The starting design is a nanobody (VHH) that sits against a largely helical face of its target, the PqqD family peptide modification chaperone of Terriglobus albidus. All structures and binding effects described here are computed, not measured.

Target sequence: MFSAEGGSMSSDSMSPDSMSPDSMTPDSIPQMTPGYRLHPTQDVVLIPEGVLELSGPSRDILLEVDGRRTVREIVHNLAAKYEGADENEMLDDVVALLGRLAERGVLQG

Starting nanobody: EVQLVESGGGLVQPGGSLRLSCVGSGRHRLLPPYGWYRQAPGQEPEFLARIDWRGDTDYADSVKGRFTISRDLAKSTVYLQMDYLKPEDTAVYYCNADSTLLGLDAWGQGTQVTVSS

Predicted starting complex, target first:
Amino acid sequence: MFSAEGGSMSSDSMSPDSMSPDSMTPDSIPQMTPGYRLHPTQDVVLIPEGVLELSGPSRDILLEVDGRRTVREIVHNLAAKYEGADENEMLDDVVALLGRLAERGVLQG
Amino acid sequence: EVQLVESGGGLVQPGGSLRLSCVGSGRHRLLPPYGWYRQAPGQEPEFLARIDWRGDTDYADSVKGRFTISRDLAKSTVYLQMDYLKPEDTAVYYCNADSTLLGLDAWGQGTQVTVSS
Repeated sequence: MFSAEGGSMSSDSMSPDSMSPDSMTPDSIPQMTPGYRLHPTQDVVLIPEGVLELSGPSRDILLEVDGRRTVREIVHNLAAKYEGADENEMLDDVVALLGRLAERGVLQG
Repeated sequence: EVQLVESGGGLVQPGGSLRLSCVGSGRHRLLPPYGWYRQAPGQEPEFLARIDWRGDTDYADSVKGRFTISRDLAKSTVYLQMDYLKPEDTAVYYCNADSTLLGLDAWGQGTQVTVSS
């Protein structure tokens, strides 16, 4: 992904998506940013500047993030624990949630 | 994103029961917590109950013991069972899905519940 000017604006590169920041995908392998970690009991991530509050299922999902499994693998295991959960729908939601966390610097992948 | 549709409202006598349904469709309908609220004319909306995707629940004191929130993940549906209904329960009932992280604050259009002799 090296190109001149965010790089090159060649004749076939005017797609807005090609200029977007990296985003989480089902095949991404997310990892907690070094120095960030989940609080042992509260819905927060401990960061060097203090705390980042989490909402909804974020803590449960981050507990599965290990820098080794893809998002798809994480979701497959997570969906198996909850009767009635549609894996494809959960995958879409988890990708979106992890993407938001990555935008805030909590994850890299 | 998620779209919510309530149903199950209607006219019921005091002491009766109703079960409301909230069907979610579209993206991000699985993970956010869901809640029920009600609003009578000229009053502020009142929180009633909330359920998260693990099934953990929370209730307002005003309805504890009479109302029960539940969820069917396979049907993308959240329910509010209302027992021992009183005239004071008359209101429009709304379903809500809220997640700050996902940027979600979705509301249904509401379903009318009227408790009258």

Numbering runs sequentially along each chain, without an antibody scheme. In the binder's CDR1, R27 and R29 form salt bridges with target D92 and E89, while H28, L30 and L31 hydrogen-bond to target D93. The two leucines also lie against target P57, M90 and V94. In CDR2, W53 rests among target P57, D60, Y82 and M90, and R54 pairs with target D60. CDR3 sets L101 and L102 around target L97, and framework A74 bonds backbone to backbone with target G84. Each mutant is made from the incumbent, the best design so far.

What do R29→K and L102→F do? Binder R29 pairs with target E89, and binder L102 touches target A96 and L97, its backbone bonding to R100.

Prediction: The mutant is expected to bind better and becomes the incumbent. K29 keeps the salt bridge and lies against target E89, while F102 keeps the nonpolar contacts without the backbone bond. Binder L30 and L73 gain contacts with target E89 and G84. The ring may cover the helix more fully, but neither replacement can be credited alone.

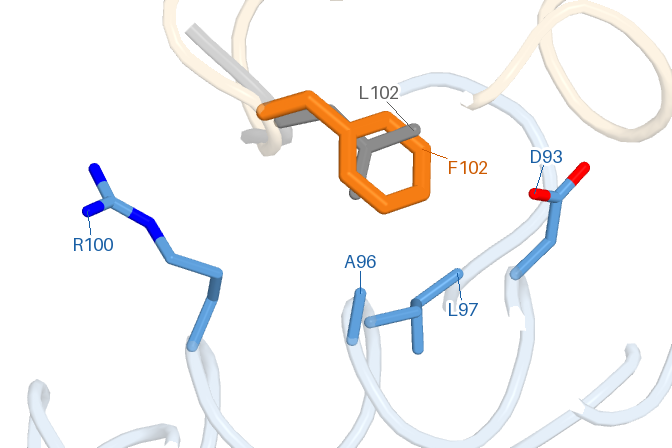
L102→F beside target D93, A96, L97 and R100, with the old side chain gray, the new one orange and target residues blue. Each close-up shows one of several predicted models, with close polar atoms joined by dashes; only those that persist from model to model count as bonds in the text.

What about P33→D with R54→Y? The proline touches target G56, and the arginine leans on target Y82 and forms a salt bridge with D60.

Prediction: The pair is computed to be highly unfavorable, and no reliable binding arrangement emerges. Removing a positive charge and adding a negative one probably suits this acidic surface poorly.

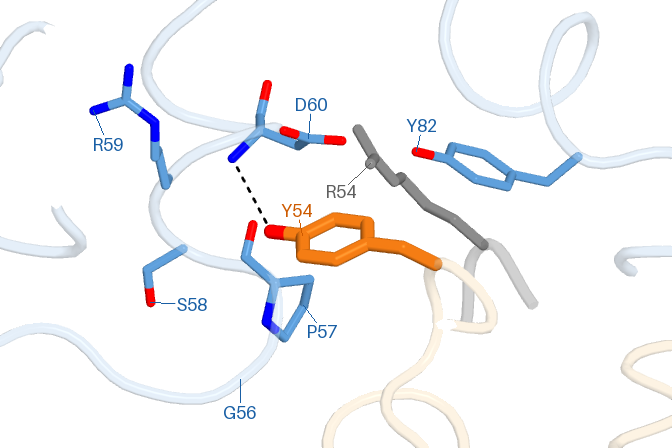
R54→Y near target P57, R59, D60 and Y82.

How do H28→Y and F102→I fare? The histidine hydrogen-bonds to target D93, and the phenylalanine covers target A96 and L97.

Prediction: They are expected to hurt badly, leaving the nanobody's placement uncertain. Tyrosine may be too long to reproduce the histidine's bond, or branched isoleucine may fit the helix poorly.

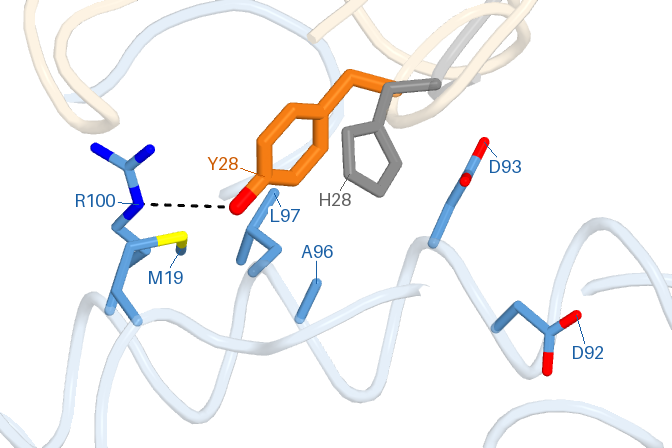
H28→Y near target D92, D93 and A96.

What happens with W53→R alone? The tryptophan contacts target P57, Y82 and M90 and hydrogen-bonds to D60.

Prediction: This replacement is expected to reduce affinity sharply, and the complex cannot be modelled with confidence. Arginine could in principle pair with target D60, but charge apparently cannot substitute for a broad ring among nonpolar neighbors.

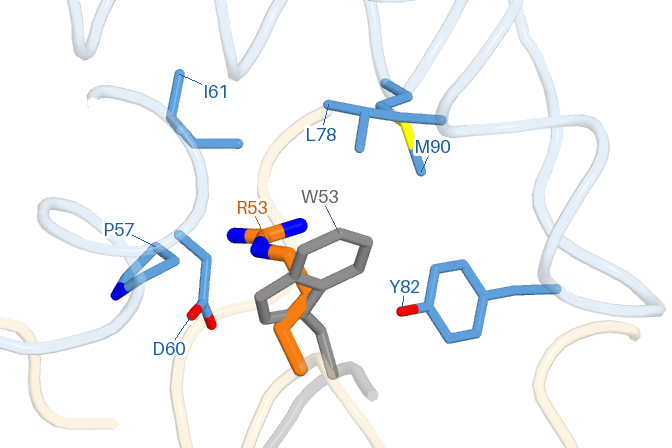
W53→R overlaid on the earlier design's pose, among target P57, D60, Y82 and M90.

What follows from K29→R with F102→Y? The lysine pairs with target E89, and the phenylalanine rests on target A96 and L97.

Prediction: The mutant is predicted to bind worse. Both positions keep those contacts, and Y102 adds a hydrogen bond to the backbone of target D93, but binder H28 loses its bond to that residue. The new hydroxyl may disturb CDR1, although the arginine could also contribute.

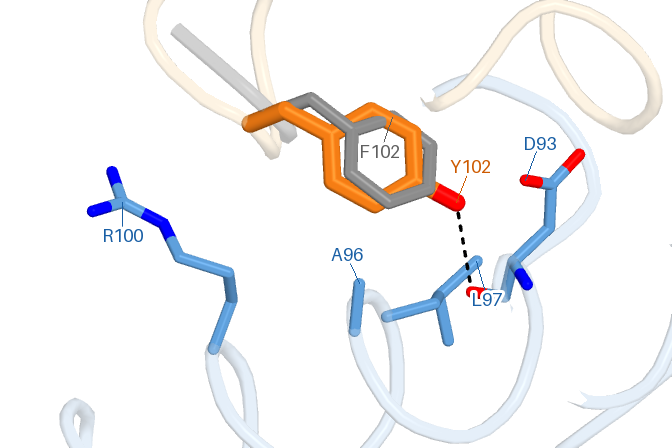
F102→Y beside target D93, A96, L97 and R100.

And W53→Q? This replaces the ring that lies among target P57, D60, Y82 and M90.

Prediction: It is computed to be severely unfavorable, with no dependable placement. Glutamine can donate a hydrogen bond as tryptophan does, so this result and the arginine one both suggest that the large aromatic surface is what matters.

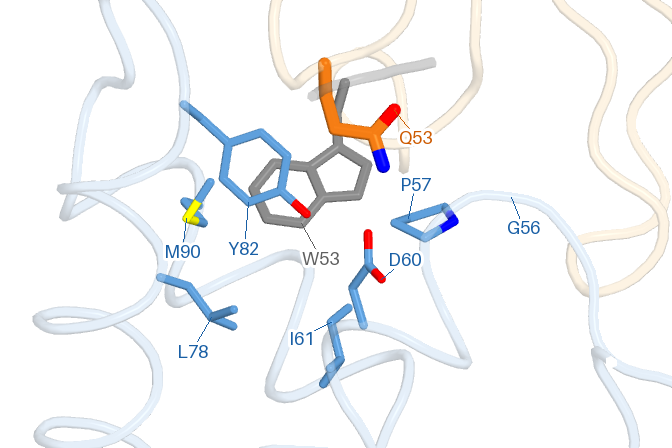
W53→Q among target P57, D60, I61, Y82 and M90.

What is the effect of R27→N and L101→R? In the incumbent, R27 only grazes target D92, while binder L101 touches target L97 and bonds through its backbone to R100.

Prediction: Together they are expected to hurt greatly, and no convincing complex forms. One plausible cause is repulsion between the new arginine and target R100 and R104.

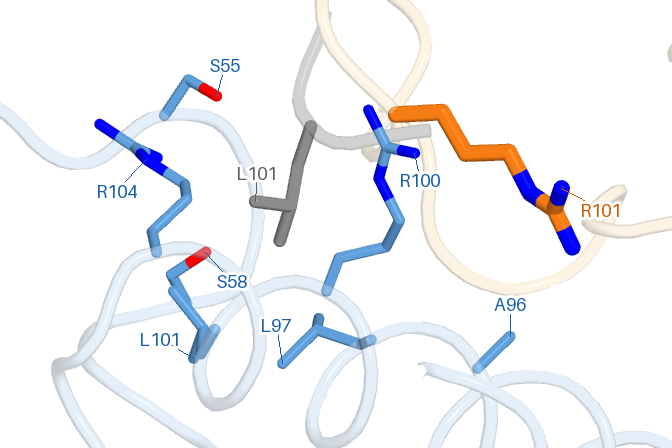
Binder L101→R overlaid on the earlier design's pose, near target L97, R100 and R104.

How about L101→E with G103→D? The leucine meets target L97 and R100, while the glycine has no lasting target contact.

Prediction: The pair is expected to enhance affinity, and both replacements join the incumbent. E101 still touches target L97 and now hydrogen-bonds to target S55 and S58, including the S55 backbone. D103 brushes target R100. The acids probably suit this patch because it offers serine hydroxyls and nearby positive charge.

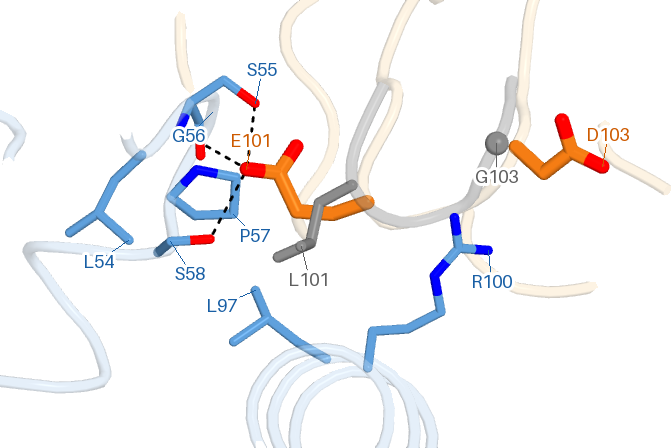
Binder L101→E and G103→D near target S55, S58, L97 and R100.

What comes of R27→Y and L31→F? The arginine now forms a salt bridge with target D92. The leucine sits against target P57, D93 and V94, with a backbone bond to D93.

Prediction: The mutant is predicted to bind far worse, and its position on the target is unresolved. Tyrosine cannot supply the salt bridge, and phenylalanine may crowd the leucine's site.

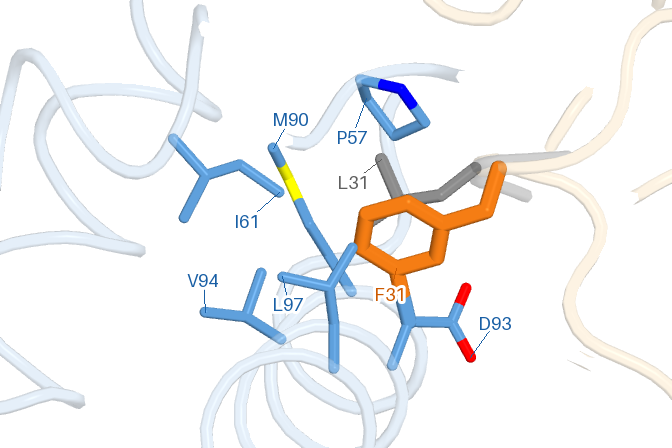
L31→F among target P57, I61, D93 and V94.

What if L31→R accompanies F102→V? The leucine touches target P57, D93 and V94, and the phenylalanine touches target D93, A96 and L97.

Prediction: This is computed to be strongly unfavorable and yields no trustworthy structure. Arginine would put a charge in a mostly nonpolar site, while valine would offer the helix less surface.

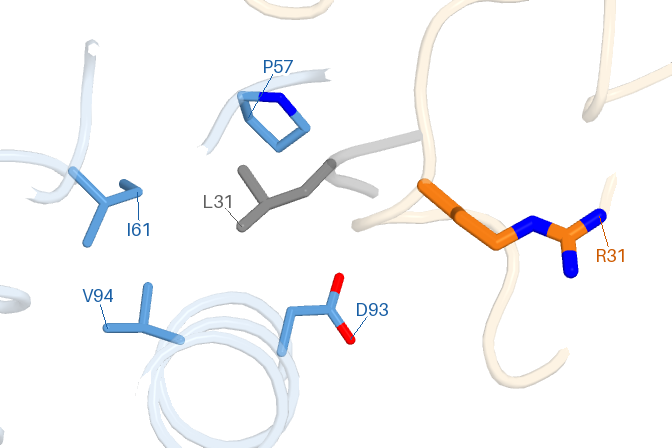
L31→R overlaid on the earlier design's pose, among target P57, I61, D93 and V94.

How does L31→V work with E101→Y? The leucine lies between target P57 and V94, and the glutamate bonds to target S55 and S58.

Prediction: The combination is expected to reduce affinity greatly, with no settled binding geometry. Valine may not reach as far as leucine, and tyrosine lacks the carboxylate that engages the serines.

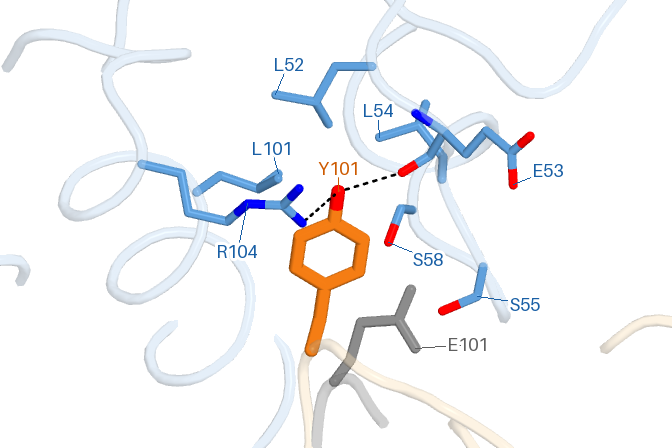
E101→Y near target S55, S58 and R104.

What does the reversal E101→L do by itself? The glutamate bonds to target S55 and S58 and touches L97.

Prediction: It is expected to hurt. Leucine keeps the contact with target L97 and makes a backbone bond to R100, but the serine bonds disappear. Because binder D103 stays in place, this comparison isolates the glutamate's advantage, which probably comes from those bonds.

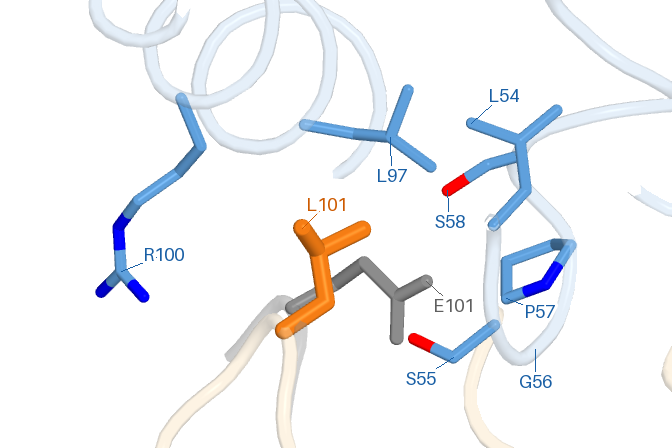
E101→L near target S55, S58, L97 and R100.

What about E101→G with F102→H? The glutamate engages target S55 and S58, and the phenylalanine covers target D93, A96 and L97.

Prediction: The pair is predicted to be very damaging, and the nanobody cannot be placed reliably. Glycine removes the bonding side chain and may loosen CDR3, while histidine offers a smaller, more polar ring.

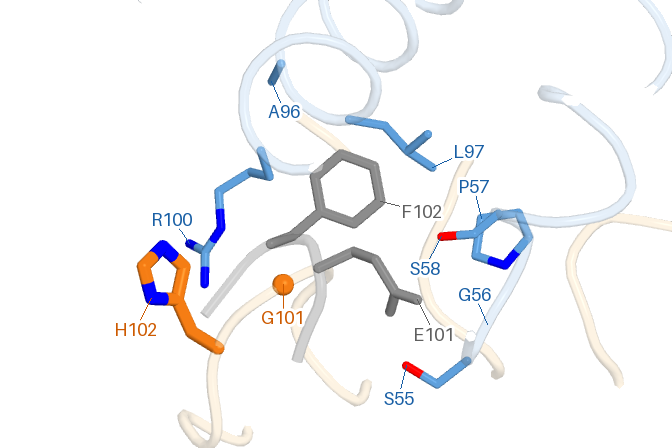
E101→G and F102→H overlaid on the earlier design's pose, near target S55, S58, A96 and L97.

What do R27→H and K29→H change? The old residues form salt bridges with target D92 and E89, respectively.

Prediction: The mutant is predicted to bind much worse. H27 has no stable contact, and H29 meets target E89 with a hydrogen bond in place of the salt bridge. Binder E101 also leaves target L97. Shorter and mostly neutral, histidine seems a poor stand-in for these positive side chains.

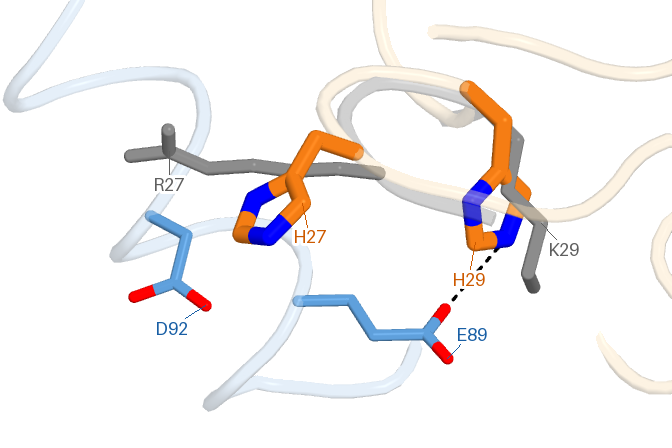
K29→H and R27→H with target E89 and D92.

How does S99→L fare? This CDR3 serine makes no consistent contact with the target.

Prediction: It is computed to be favorable and is carried into the incumbent. L99 rests on target P57, and binder H28, L31 and W53 gain contacts with target D92, L97 and I61, respectively. Binder T100 and E101 give up some interactions with target S55. The added nonpolar packing appears to outweigh that loss.

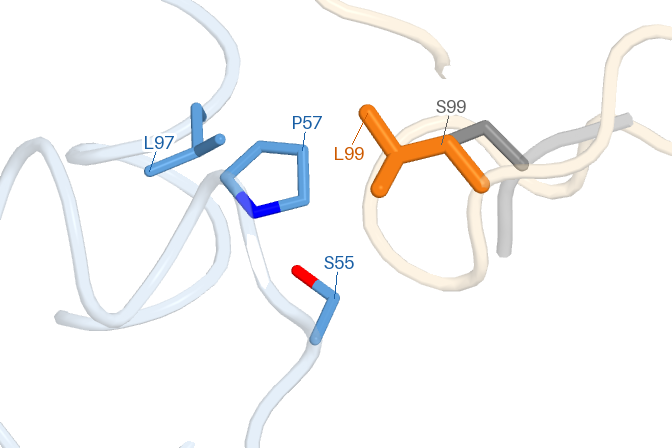
S99→L near target S55, P57 and L97.

What results from P33→I and F102→N? The proline lightly brushes target P57, and the phenylalanine lies on target D93, A96 and L97.

Prediction: They are expected to hurt severely. I33 settles against target P57, but N102 makes only a backbone bond to target R100, and binder L31 loses its backbone bond to target D93. Losing the ring's packing is a likely cause, though removing proline may also reshape CDR1.

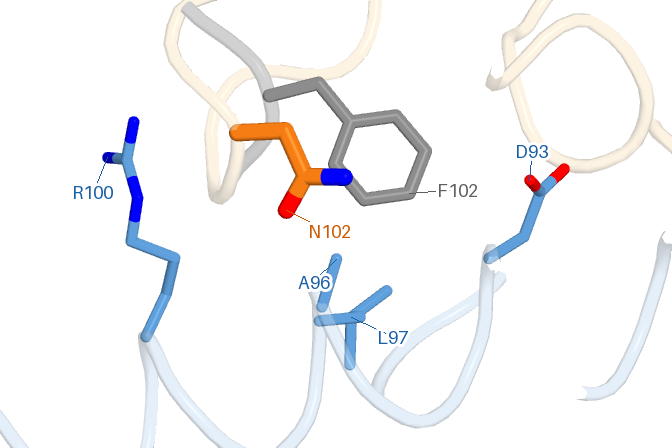
F102→N beside target D93, A96, L97 and R100.

And K29→M with L30→N? The lysine pairs with target E89, while the leucine touches target E89 and M90 and bonds through its backbone to D93.

Prediction: This mutant is computed to be markedly unfavorable. M29 finds no lasting partner, N30 only hydrogen-bonds to target E89, and binder L31 loses its bond to target D93 and its contact with V94. Without the charge and the nonpolar anchor, CDR1 probably shifts on the helix.

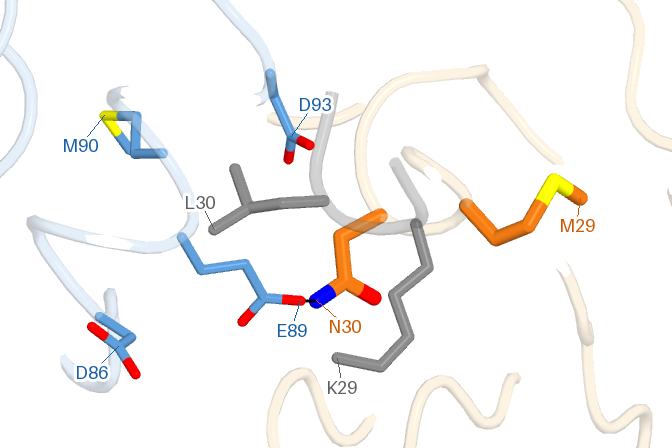
L30→N and K29→M near target D86, E89, M90 and D93.

What happens when L31→F comes with P33→S? The leucine now touches target D93, V94 and L97, with a backbone bond to D93, and the proline skims target P57.

Prediction: The pair is expected to reduce affinity steeply. F31 contacts target P57, I61, D93 and V94, yet neither it nor binder L30 keeps a backbone bond to target D93. The bulkier ring may displace the loop, or serine may leave it too flexible.

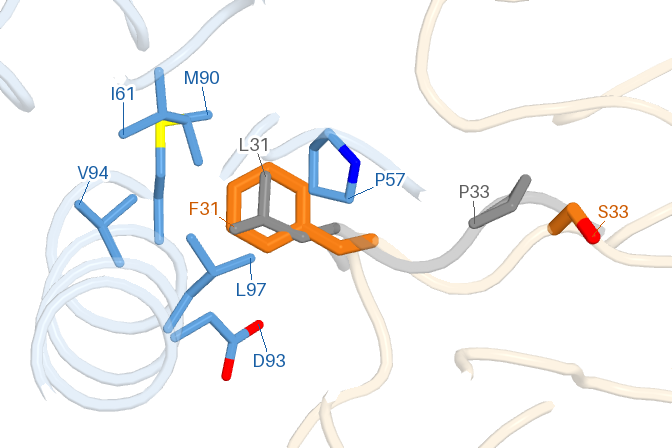
L31→F and P33→S near target P57, I61, D93 and V94.

What does R27→F do alone? The arginine forms a salt bridge with target D92.

Prediction: It is predicted to be highly damaging. F27 makes no persistent contact, and binder H28 and L31 lose hydrogen bonds to target D92 and D93, although others appear, including one from binder K29 to target D93. The arginine's charge seems to help position the whole loop.

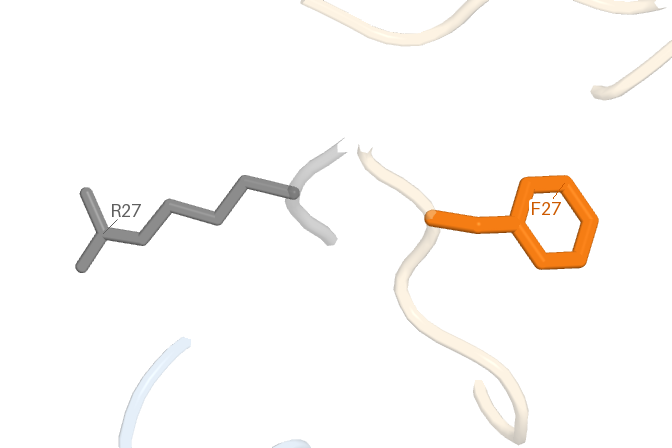
R27→F with the old binder overlaid on the new pose, and no target residue close enough to draw.

The best design overall carries R29→K, S99→L, L101→E, L102→F and G103→D. It is predicted to bind far better than the start, and its interface is modelled with confidence.

Final nanobody: EVQLVESGGGLVQPGGSLRLSCVGSGRHKLLPPYGWYRQAPGQEPEFLARIDWRGDTDYADSVKGRFTISRDLAKSTVYLQMDYLKPEDTAVYYCNADLTEFDLDAWGQGTQVTVSS

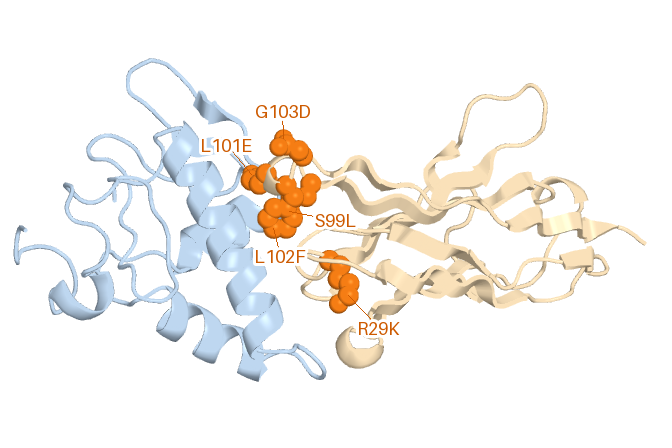
The whole final complex, with the target pale blue, the binder pale orange and side chains that differ from the start as orange spheres.

What does this target want from a binder? In CDR1, the predictions favor positive side chains, R27 and K29, opposite target D92 and E89. They also favor keeping H28, P33 and the leucines at 30 and 31, whose backbones bond to target D93. Of these positions, only 27 is tested alone. In CDR2, they strongly favor tryptophan at 53, which ends up among target P57, I61, L78, Y82 and M90, with binder R54 beside it pairing with target D60.

In CDR3, the predictions favor leucine at 99 against target P57 and glutamate at 101 toward target S55 and S58, each supported by a single replacement. Phenylalanine at 102, over target A96 and L97, and aspartate at 103, which forms a salt bridge with target R100 in the final model, have support only from paired changes.

The predictions argue against trading the binder's W53 for a flexible polar side chain, removing CDR1's positive charges or giving up the carboxylate at 101. Less directly, they also argue against resizing or charging L31 and putting small or polar residues at 102.